# Reading a minibinder interface, one pair of mutations at a time

The target, an ArsR family transcriptional regulator from Pseudomonadota: MDTLHASKLFESLSSPVRLAVFQQLAAAGSKGMVAGDLAKHLNLAPNNLSFHLKTLHHAGLVCAKQEGRFVRYFAQLDLMMALTGFLTQNCCAETGECCR

The starting design, a 78-residue minibinder: SKDPMLEVAEALPGGWKDFVKTMIDLFKIMAFVSKQKKRIYKVIRRLEREVKKTDSIEEALRAVIKALREIMALIALD

The two are predicted to dock like this:
Amino acid sequence: MDTLHASKLFESLSSPVRLAVFQQLAAAGSKGMVAGDLAKHLNLAPNNLSFHLKTLHHAGLVCAKQEGRFVRYFAQLDLMMALTGFLTQNCCAETGECCR
Amino acid sequence: SKDPMLEVAEALPGGWKDFVKTMIDLFKIMAFVSKQKKRIYKVIRRLEREVKKTDSIEEALRAVIKALREIMALIALD
Repeated sequence: MDTLHASKLFESLSSPVRLAVFQQLAAAGSKGMVAGDLAKHLNLAPNNLSFHLKTLHHAGLVCAKQEGRFVRYFAQLDLMMALTGFLTQNCCAETGECCR
Repeated sequence: SKDPMLEVAEALPGGWKDFVKTMIDLFKIMAFVSKQKKRIYKVIRRLEREVKKTDSIEEALRAVIKALREIMALIALD
């Protein structure tokens, strides 16, 4: 992971709607959540949710599983954790200086 | 000298204030999914107070890094 990739992940998560979607999927854990239930829970129009899920999916922050006529989504928490680890590992390593 | 956190914060459309807000929201997600929820929320509340008191990007990012390191250490207990 580099700073360009990290910036794209943050941009994907900086939307209030996309952050709420990601948080709800994180809360669902290994069970994930069917897109229709997710739209109902967040009070979003289905096509509005679909655009946000596409953005998160393209960034790798969610994955999808087709279950017959329904699509189940899951949060990729390991990518979020990798992002946070990336942001801390270079603070003091190259120069001996911290961003603080 | 550039660091990854500063570079990311400067790249966002809303700048470092959007970055700090998003980091706090990510920390809340980490708290929610962790067995250390109460301890992590305590760190988050401290961070929110520290960020509210300053308009300095350097002070705000320092507070974010300190909070993130504490939260990562707590999650490691899971």

The site is mostly helical. Binder helices 1 and 2 share target F10 and L87, helix 2 continues past target L19, F22, Q23 and M80, and helix 4 lies against target T84 and T88. All structures and changes in binding here are computed, not measured.

Each trial puts two binder mutations into the incumbent, the best design so far.

## Trial 1: V8S and R62E

Binder V8, in helix 1, rests against target A6, F10 and L87; R62, in helix 4, meets target R100. Is predicted binding stronger or weaker with V8S and R62E?

Result: Much weaker. The starting design stays.

No reliable bound arrangement emerges. Serine plausibly suits the greasy patch poorly, and glutamate reverses a charge, but their effects cannot be separated.

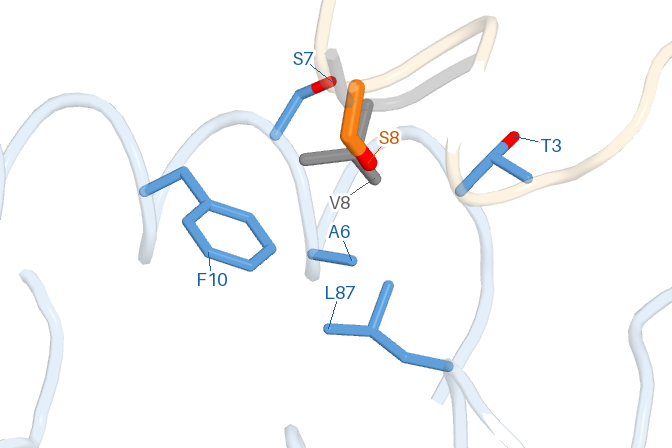
V8S near target A6, F10 and L87, with the old side chain gray, the new one orange and target residues blue. These views use one predicted model apiece and draw its polar contacts as dashes; a bond that most other predictions lack is treated as absent in the text.

## Trial 2: F19S and F32W

In binder helix 2, F19 touches target F10 and L87, and F32 touches target A27. Do F19S and F32W reduce predicted affinity?

Result: Yes, it seems to fall sharply. Both are dropped.

W32 still reaches target A27, whereas S19 has no lasting contact. Losing the ring at position 19 is the likelier cause.

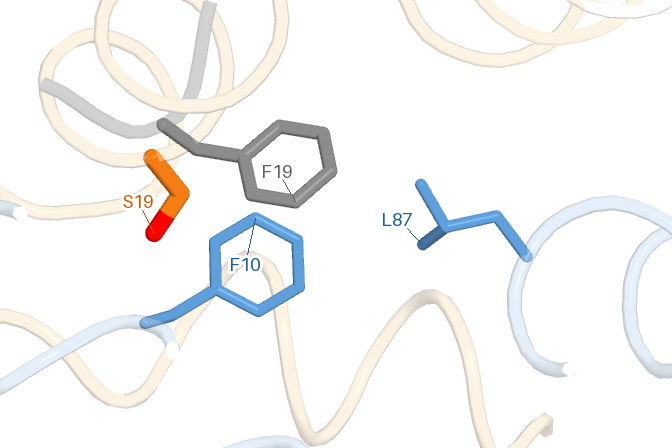
F19S beside target F10 and L87.

## Trial 3: V33Q and L77K

Binder V33, in helix 2, sits on target A26; binder L77, in helix 4, has no consistent partner. Do V33Q and L77K weaken modelled binding?

Result: No, it looks unaffected. The incumbent stands.

Q33 hydrogen-bonds to the backbone of target A26, but the binder shifts and loses contacts elsewhere, perhaps cancelling the gain.

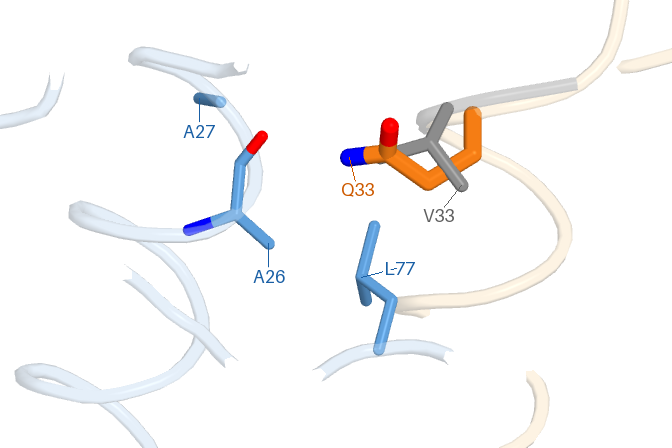
V33Q with target A26, A27 and L77.

## Trial 4: E58H and I65R

In binder helix 4, E58 makes no stable target contact, while I65 leans on target R100. Are E58H and I65R a good idea or a bad one?

Result: A good idea, as predicted affinity rises. Both join the incumbent.

Neither new side chain holds onto the target, so the contacts leave this gain unexplained.

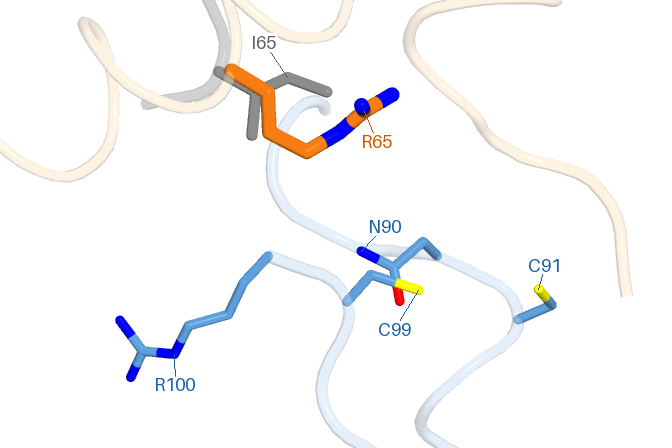
I65R with target N90, C91, C99 and R100.

## Trial 5: K2Y and D3T

K2 and D3, in the binder's opening loop, only graze target N90. Are K2Y and D3T a help, a hindrance or neither?

Result: Neither, by the prediction. They are not kept.

The new residues also just brush the target, suggesting that this edge contributes little.

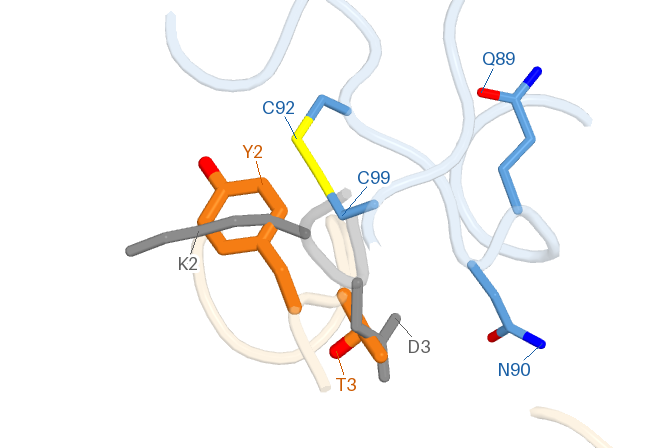
K2Y and D3T near target Q89 and N90.

## Trial 6: M23V and F32S

In binder helix 2, M23 lies against target F10 and L87, and F32 against target A27. Does the variant with M23V and F32S bind worse than the incumbent?

Result: Yes, it is predicted to be far worse, and is set aside.

V23 keeps both partners, while S32 lets go of the target. That loss may matter, as may valine's branched shape, which helices favor less than methionine.

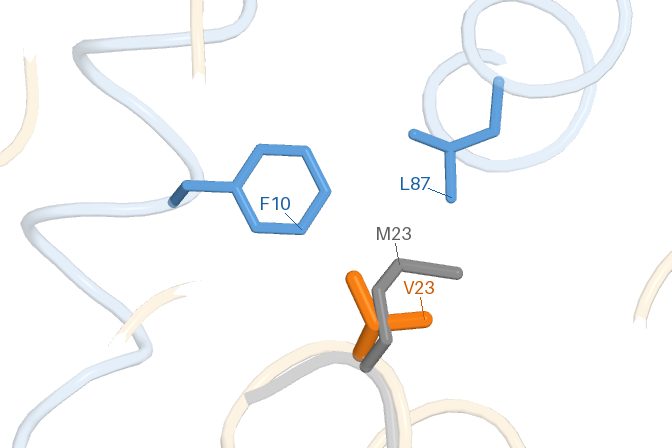
M23V beside target F10 and L87.

## Trial 7: L26D and M72N

Binder L26, in helix 2, nestles against target L13 and M80; M72, in helix 4, skims target T84. Is binding stronger or weaker with L26D and M72N?

Result: Far weaker in the prediction. The incumbent holds.

The binder finds no convincing placement. Burying aspartate's charge among hydrophobic residues is the likely problem, though M72N may contribute.

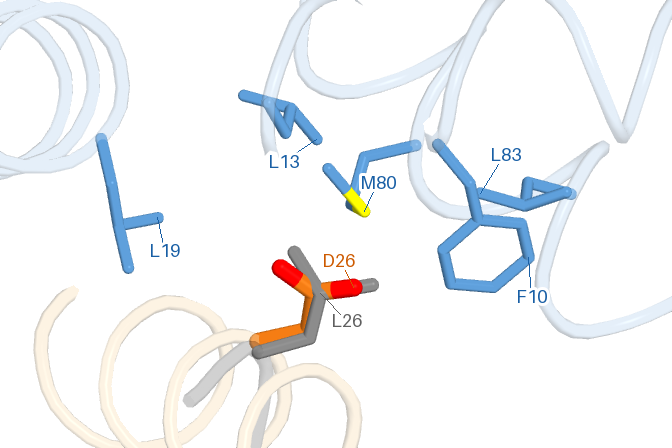
L26D among target F10, L13 and M80.

## Trial 8: M5E and R69K

Binder M5, in helix 1, contacts target L87; R69, in helix 4, scarcely reaches target C99. Do M5E and R69K reduce computed affinity?

Result: Yes, it seems to decrease. Neither carries forward.

E5 lies against target L87 and T88, K69 has no regular partner, and binder E7 loses its hydrogen bond to target T3. A charged group probably covers leucine less well than methionine does.

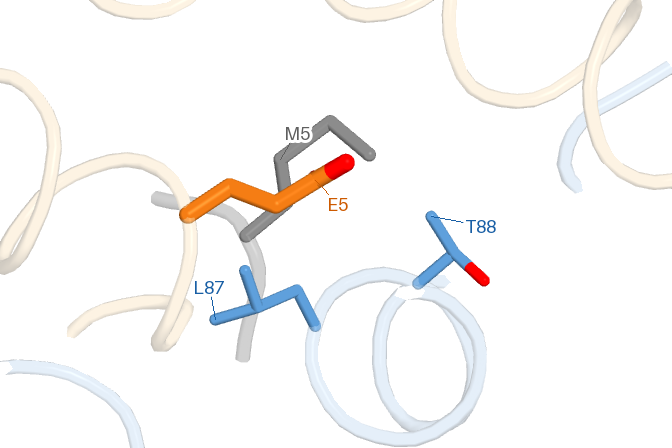
M5E beside target L87 and T88.

## Trial 9: S1V and I29L

Binder S1, at the chain's tip, has no settled contact; I29, in helix 2, touches target F22 and Q23. Do S1V and I29L weaken binding?

Result: Yes, they are expected to. The incumbent stays.

The V1 backbone hydrogen-bonds to target E94, and L29 adds target M80, which binder M30 stops touching. Side-chain shape may matter here, but the contacts give no clear explanation.

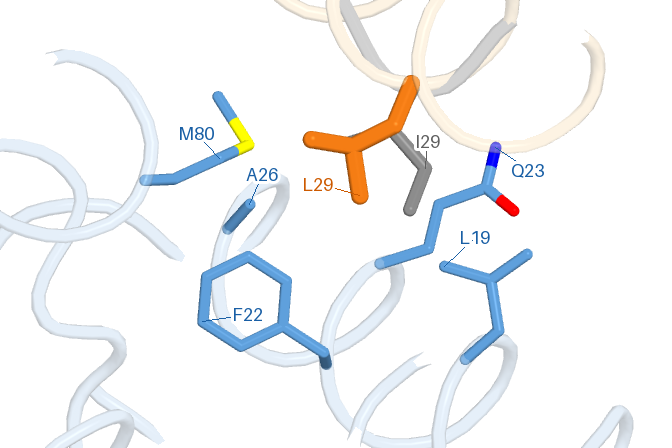
I29L with target F22, Q23 and M80.

## Trial 10: L12H and F32N

Binder L12, in the loop after helix 1, touches target S7 and F10; F32, in helix 2, covers target A27. So, L12H and F32N: good idea or bad?

Result: Good idea, with a large rise in predicted affinity. This becomes the incumbent.

H12 keeps target F10 and hydrogen-bonds to target E11, while N32 only grazes target Q23. Histidine may suit this border between greasy and charged surface, although neither mutation is tested alone. A ring at position 32 appears dispensable, which casts more suspicion on M23V in trial 6.

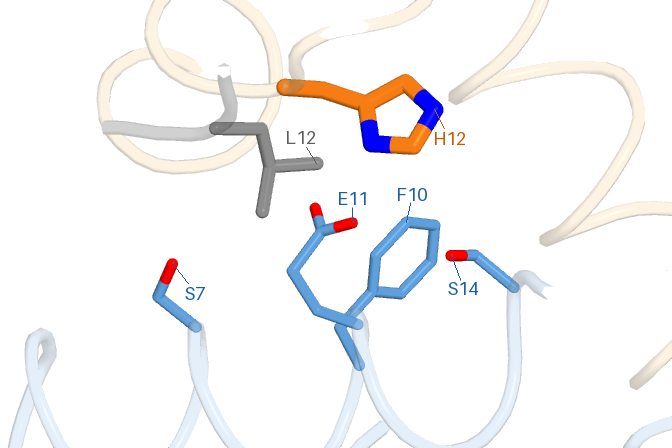
L12H with target S7, F10, E11 and S14.

## Trial 11: F19Q and D25N

In binder helix 2, F19 meets target F10 and D25 meets target L19. What is the verdict on F19Q and D25N: help, hindrance or neither?

Result: A hindrance to predicted binding. Both are discarded.

Each position keeps its partner, but the binder moves and its V8 loses target S7 and L87. As in trial 2, a polar residue seems a poor substitute for F19.

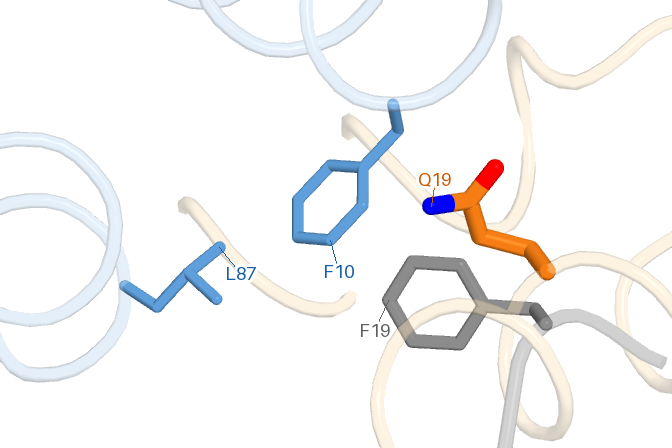
F19Q beside target F10 and L87.

## Trial 12: S1N and M23S

The binder's terminal S1 brushes target T3; M23, in helix 2, now touches target F10, T84 and L87. Is the variant with S1N and M23S worse than the incumbent?

Result: No, their computed binding is comparable. The incumbent remains.

S23 hardly reaches target F10, and the binder resettles. Methionine's bulk thus looks nonessential here, so any penalty from valine probably involves more than size.

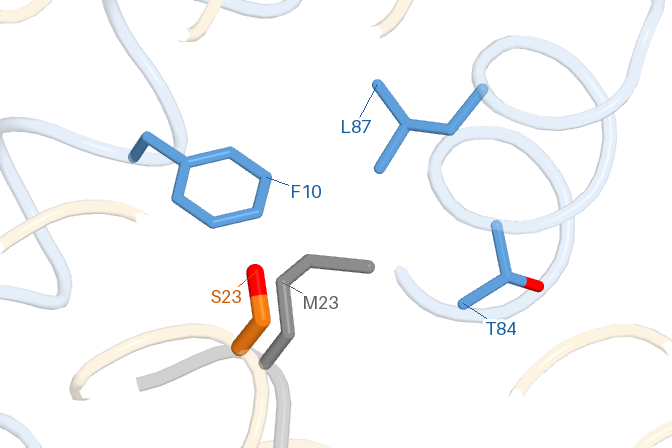
M23S with target F10, T84 and L87.

## Trial 13: L26I and L68Y

Binder L26, in helix 2, contacts target L13 and M80; L68, in helix 4, contacts target T84 and T88. Do L26I and L68Y make predicted binding stronger or weaker?

Result: Stronger. Both carry forward.

I26 sits against target F10 and M80. Y68 keeps leucine's partners and hydrogen-bonds to the backbone of target G85, while binder N32 gains a hydrogen bond to target Q23. Adding polar bonds while preserving hydrophobic cover may explain the pair's benefit.

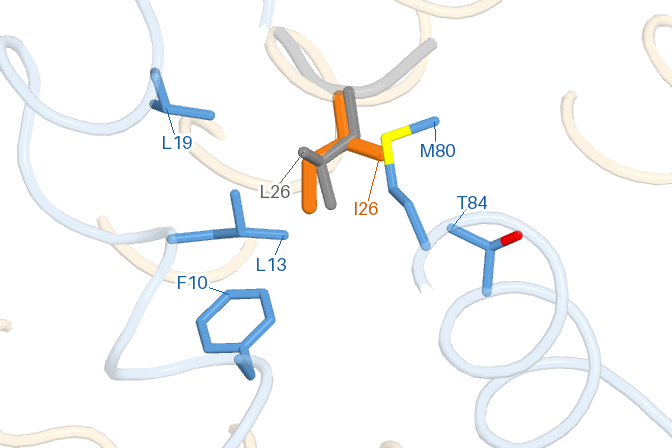
L26I among target F10, L13 and M80.

## Trial 14: I26V and N32M

In binder helix 2, I26 touches target F10 and M80, and N32 hydrogen-bonds to target Q23. Do I26V and N32M reduce modelled affinity?

Result: No, it seems steady. The incumbent is unchanged.

V26 loses target F10, and M32 trades the hydrogen bond for packing along target Q23, A26 and A27. The effects may be small or may offset each other.

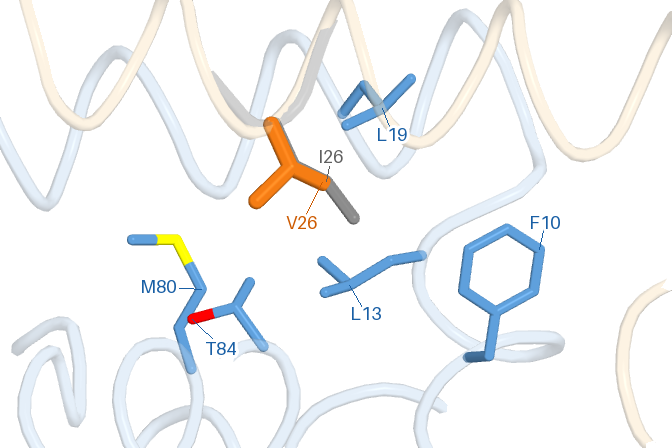
I26V near target F10 and M80.

## Trial 15: N32Y and I75L

Binder N32 again starts out bonded to target Q23; I75, in helix 4, lightly touches target M81. Do N32Y and I75L weaken binding?

Result: No, predicted binding looks much the same. Neither is adopted.

Y32 rests on target Q23 and A27 without the hydrogen bond, and L75 stays marginal. Position 32 appears to accept varied chemistry.

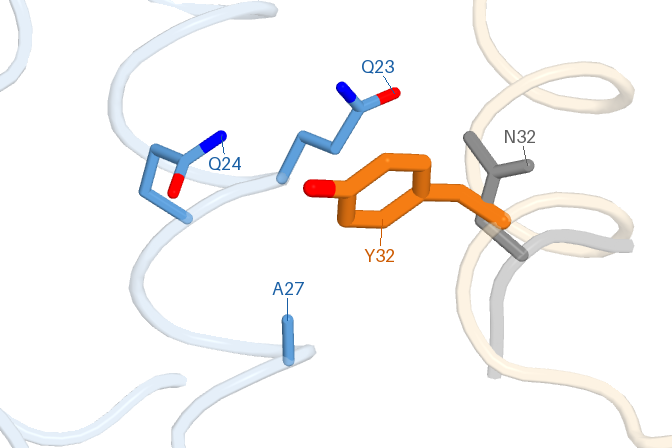
N32Y with target Q23, Q24 and A27.

## Trial 16: D25V and I29S

In binder helix 2, D25 touches target L19, and I29 spans target F22, Q23 and M80. Are D25V and I29S a good or bad idea?

Result: A bad idea, since predicted binding drops. The incumbent stays.

V25 reaches target L19, F22 and Q23, but S29 touches only target F22 and A26, and binder H12 loses its bond to target E11. Serine probably leaves isoleucine's space underfilled.

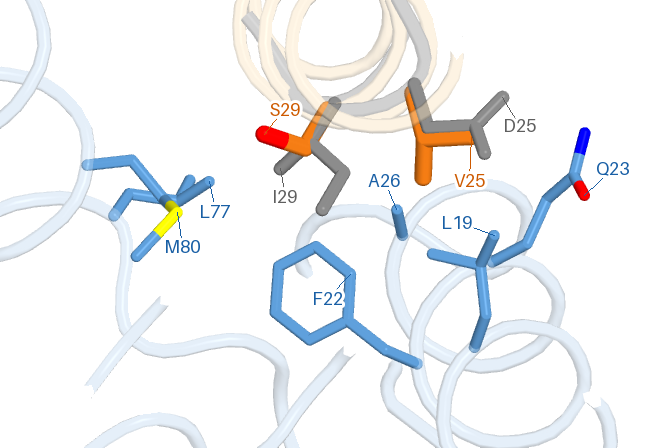
I29S and D25V near target L19, F22, Q23 and M80, with the old binder laid onto the new pose.

## The final design

The best design is the trial 13 variant, carrying L12H, L26I, F32N, E58H, I65R and L68Y. Its predicted binding is far better than the start's.

Its sequence: SKDPMLEVAEAHPGGWKDFVKTMIDIFKIMANVSKQKKRIYKVIRRLEREVKKTDSIHEALRAVRKAYREIMALIALD

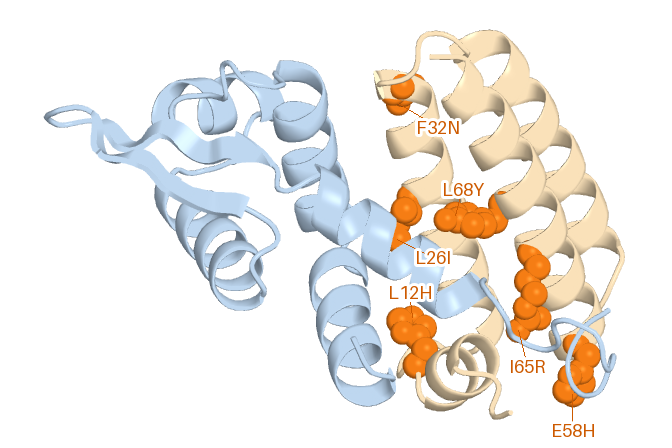
The final complex, with the target pale blue, the binder pale orange and side chains that differ from the start as orange spheres.

## What this target wants

The predictions favor hydrophobic cover over target F10, L87, M80 and F22. The binder supplies it with methionine at 5, valine at 8, phenylalanine at 19, a branched hydrophobic residue at 26 and isoleucine at 29.

Around that core, they favor side chains that both pack and hydrogen-bond: binder H12 to target E11, and binder Y68 to the backbone of target G85. Binder position 32 accepts asparagine, methionine or tyrosine, while H58 and R65 are favored together for unclear reasons.

Because mutations come in pairs, advice on single positions is inference. Still, the predictions argue against acidic residues at binder positions 5 and 26, and against polar replacements at 8, 19 and 29.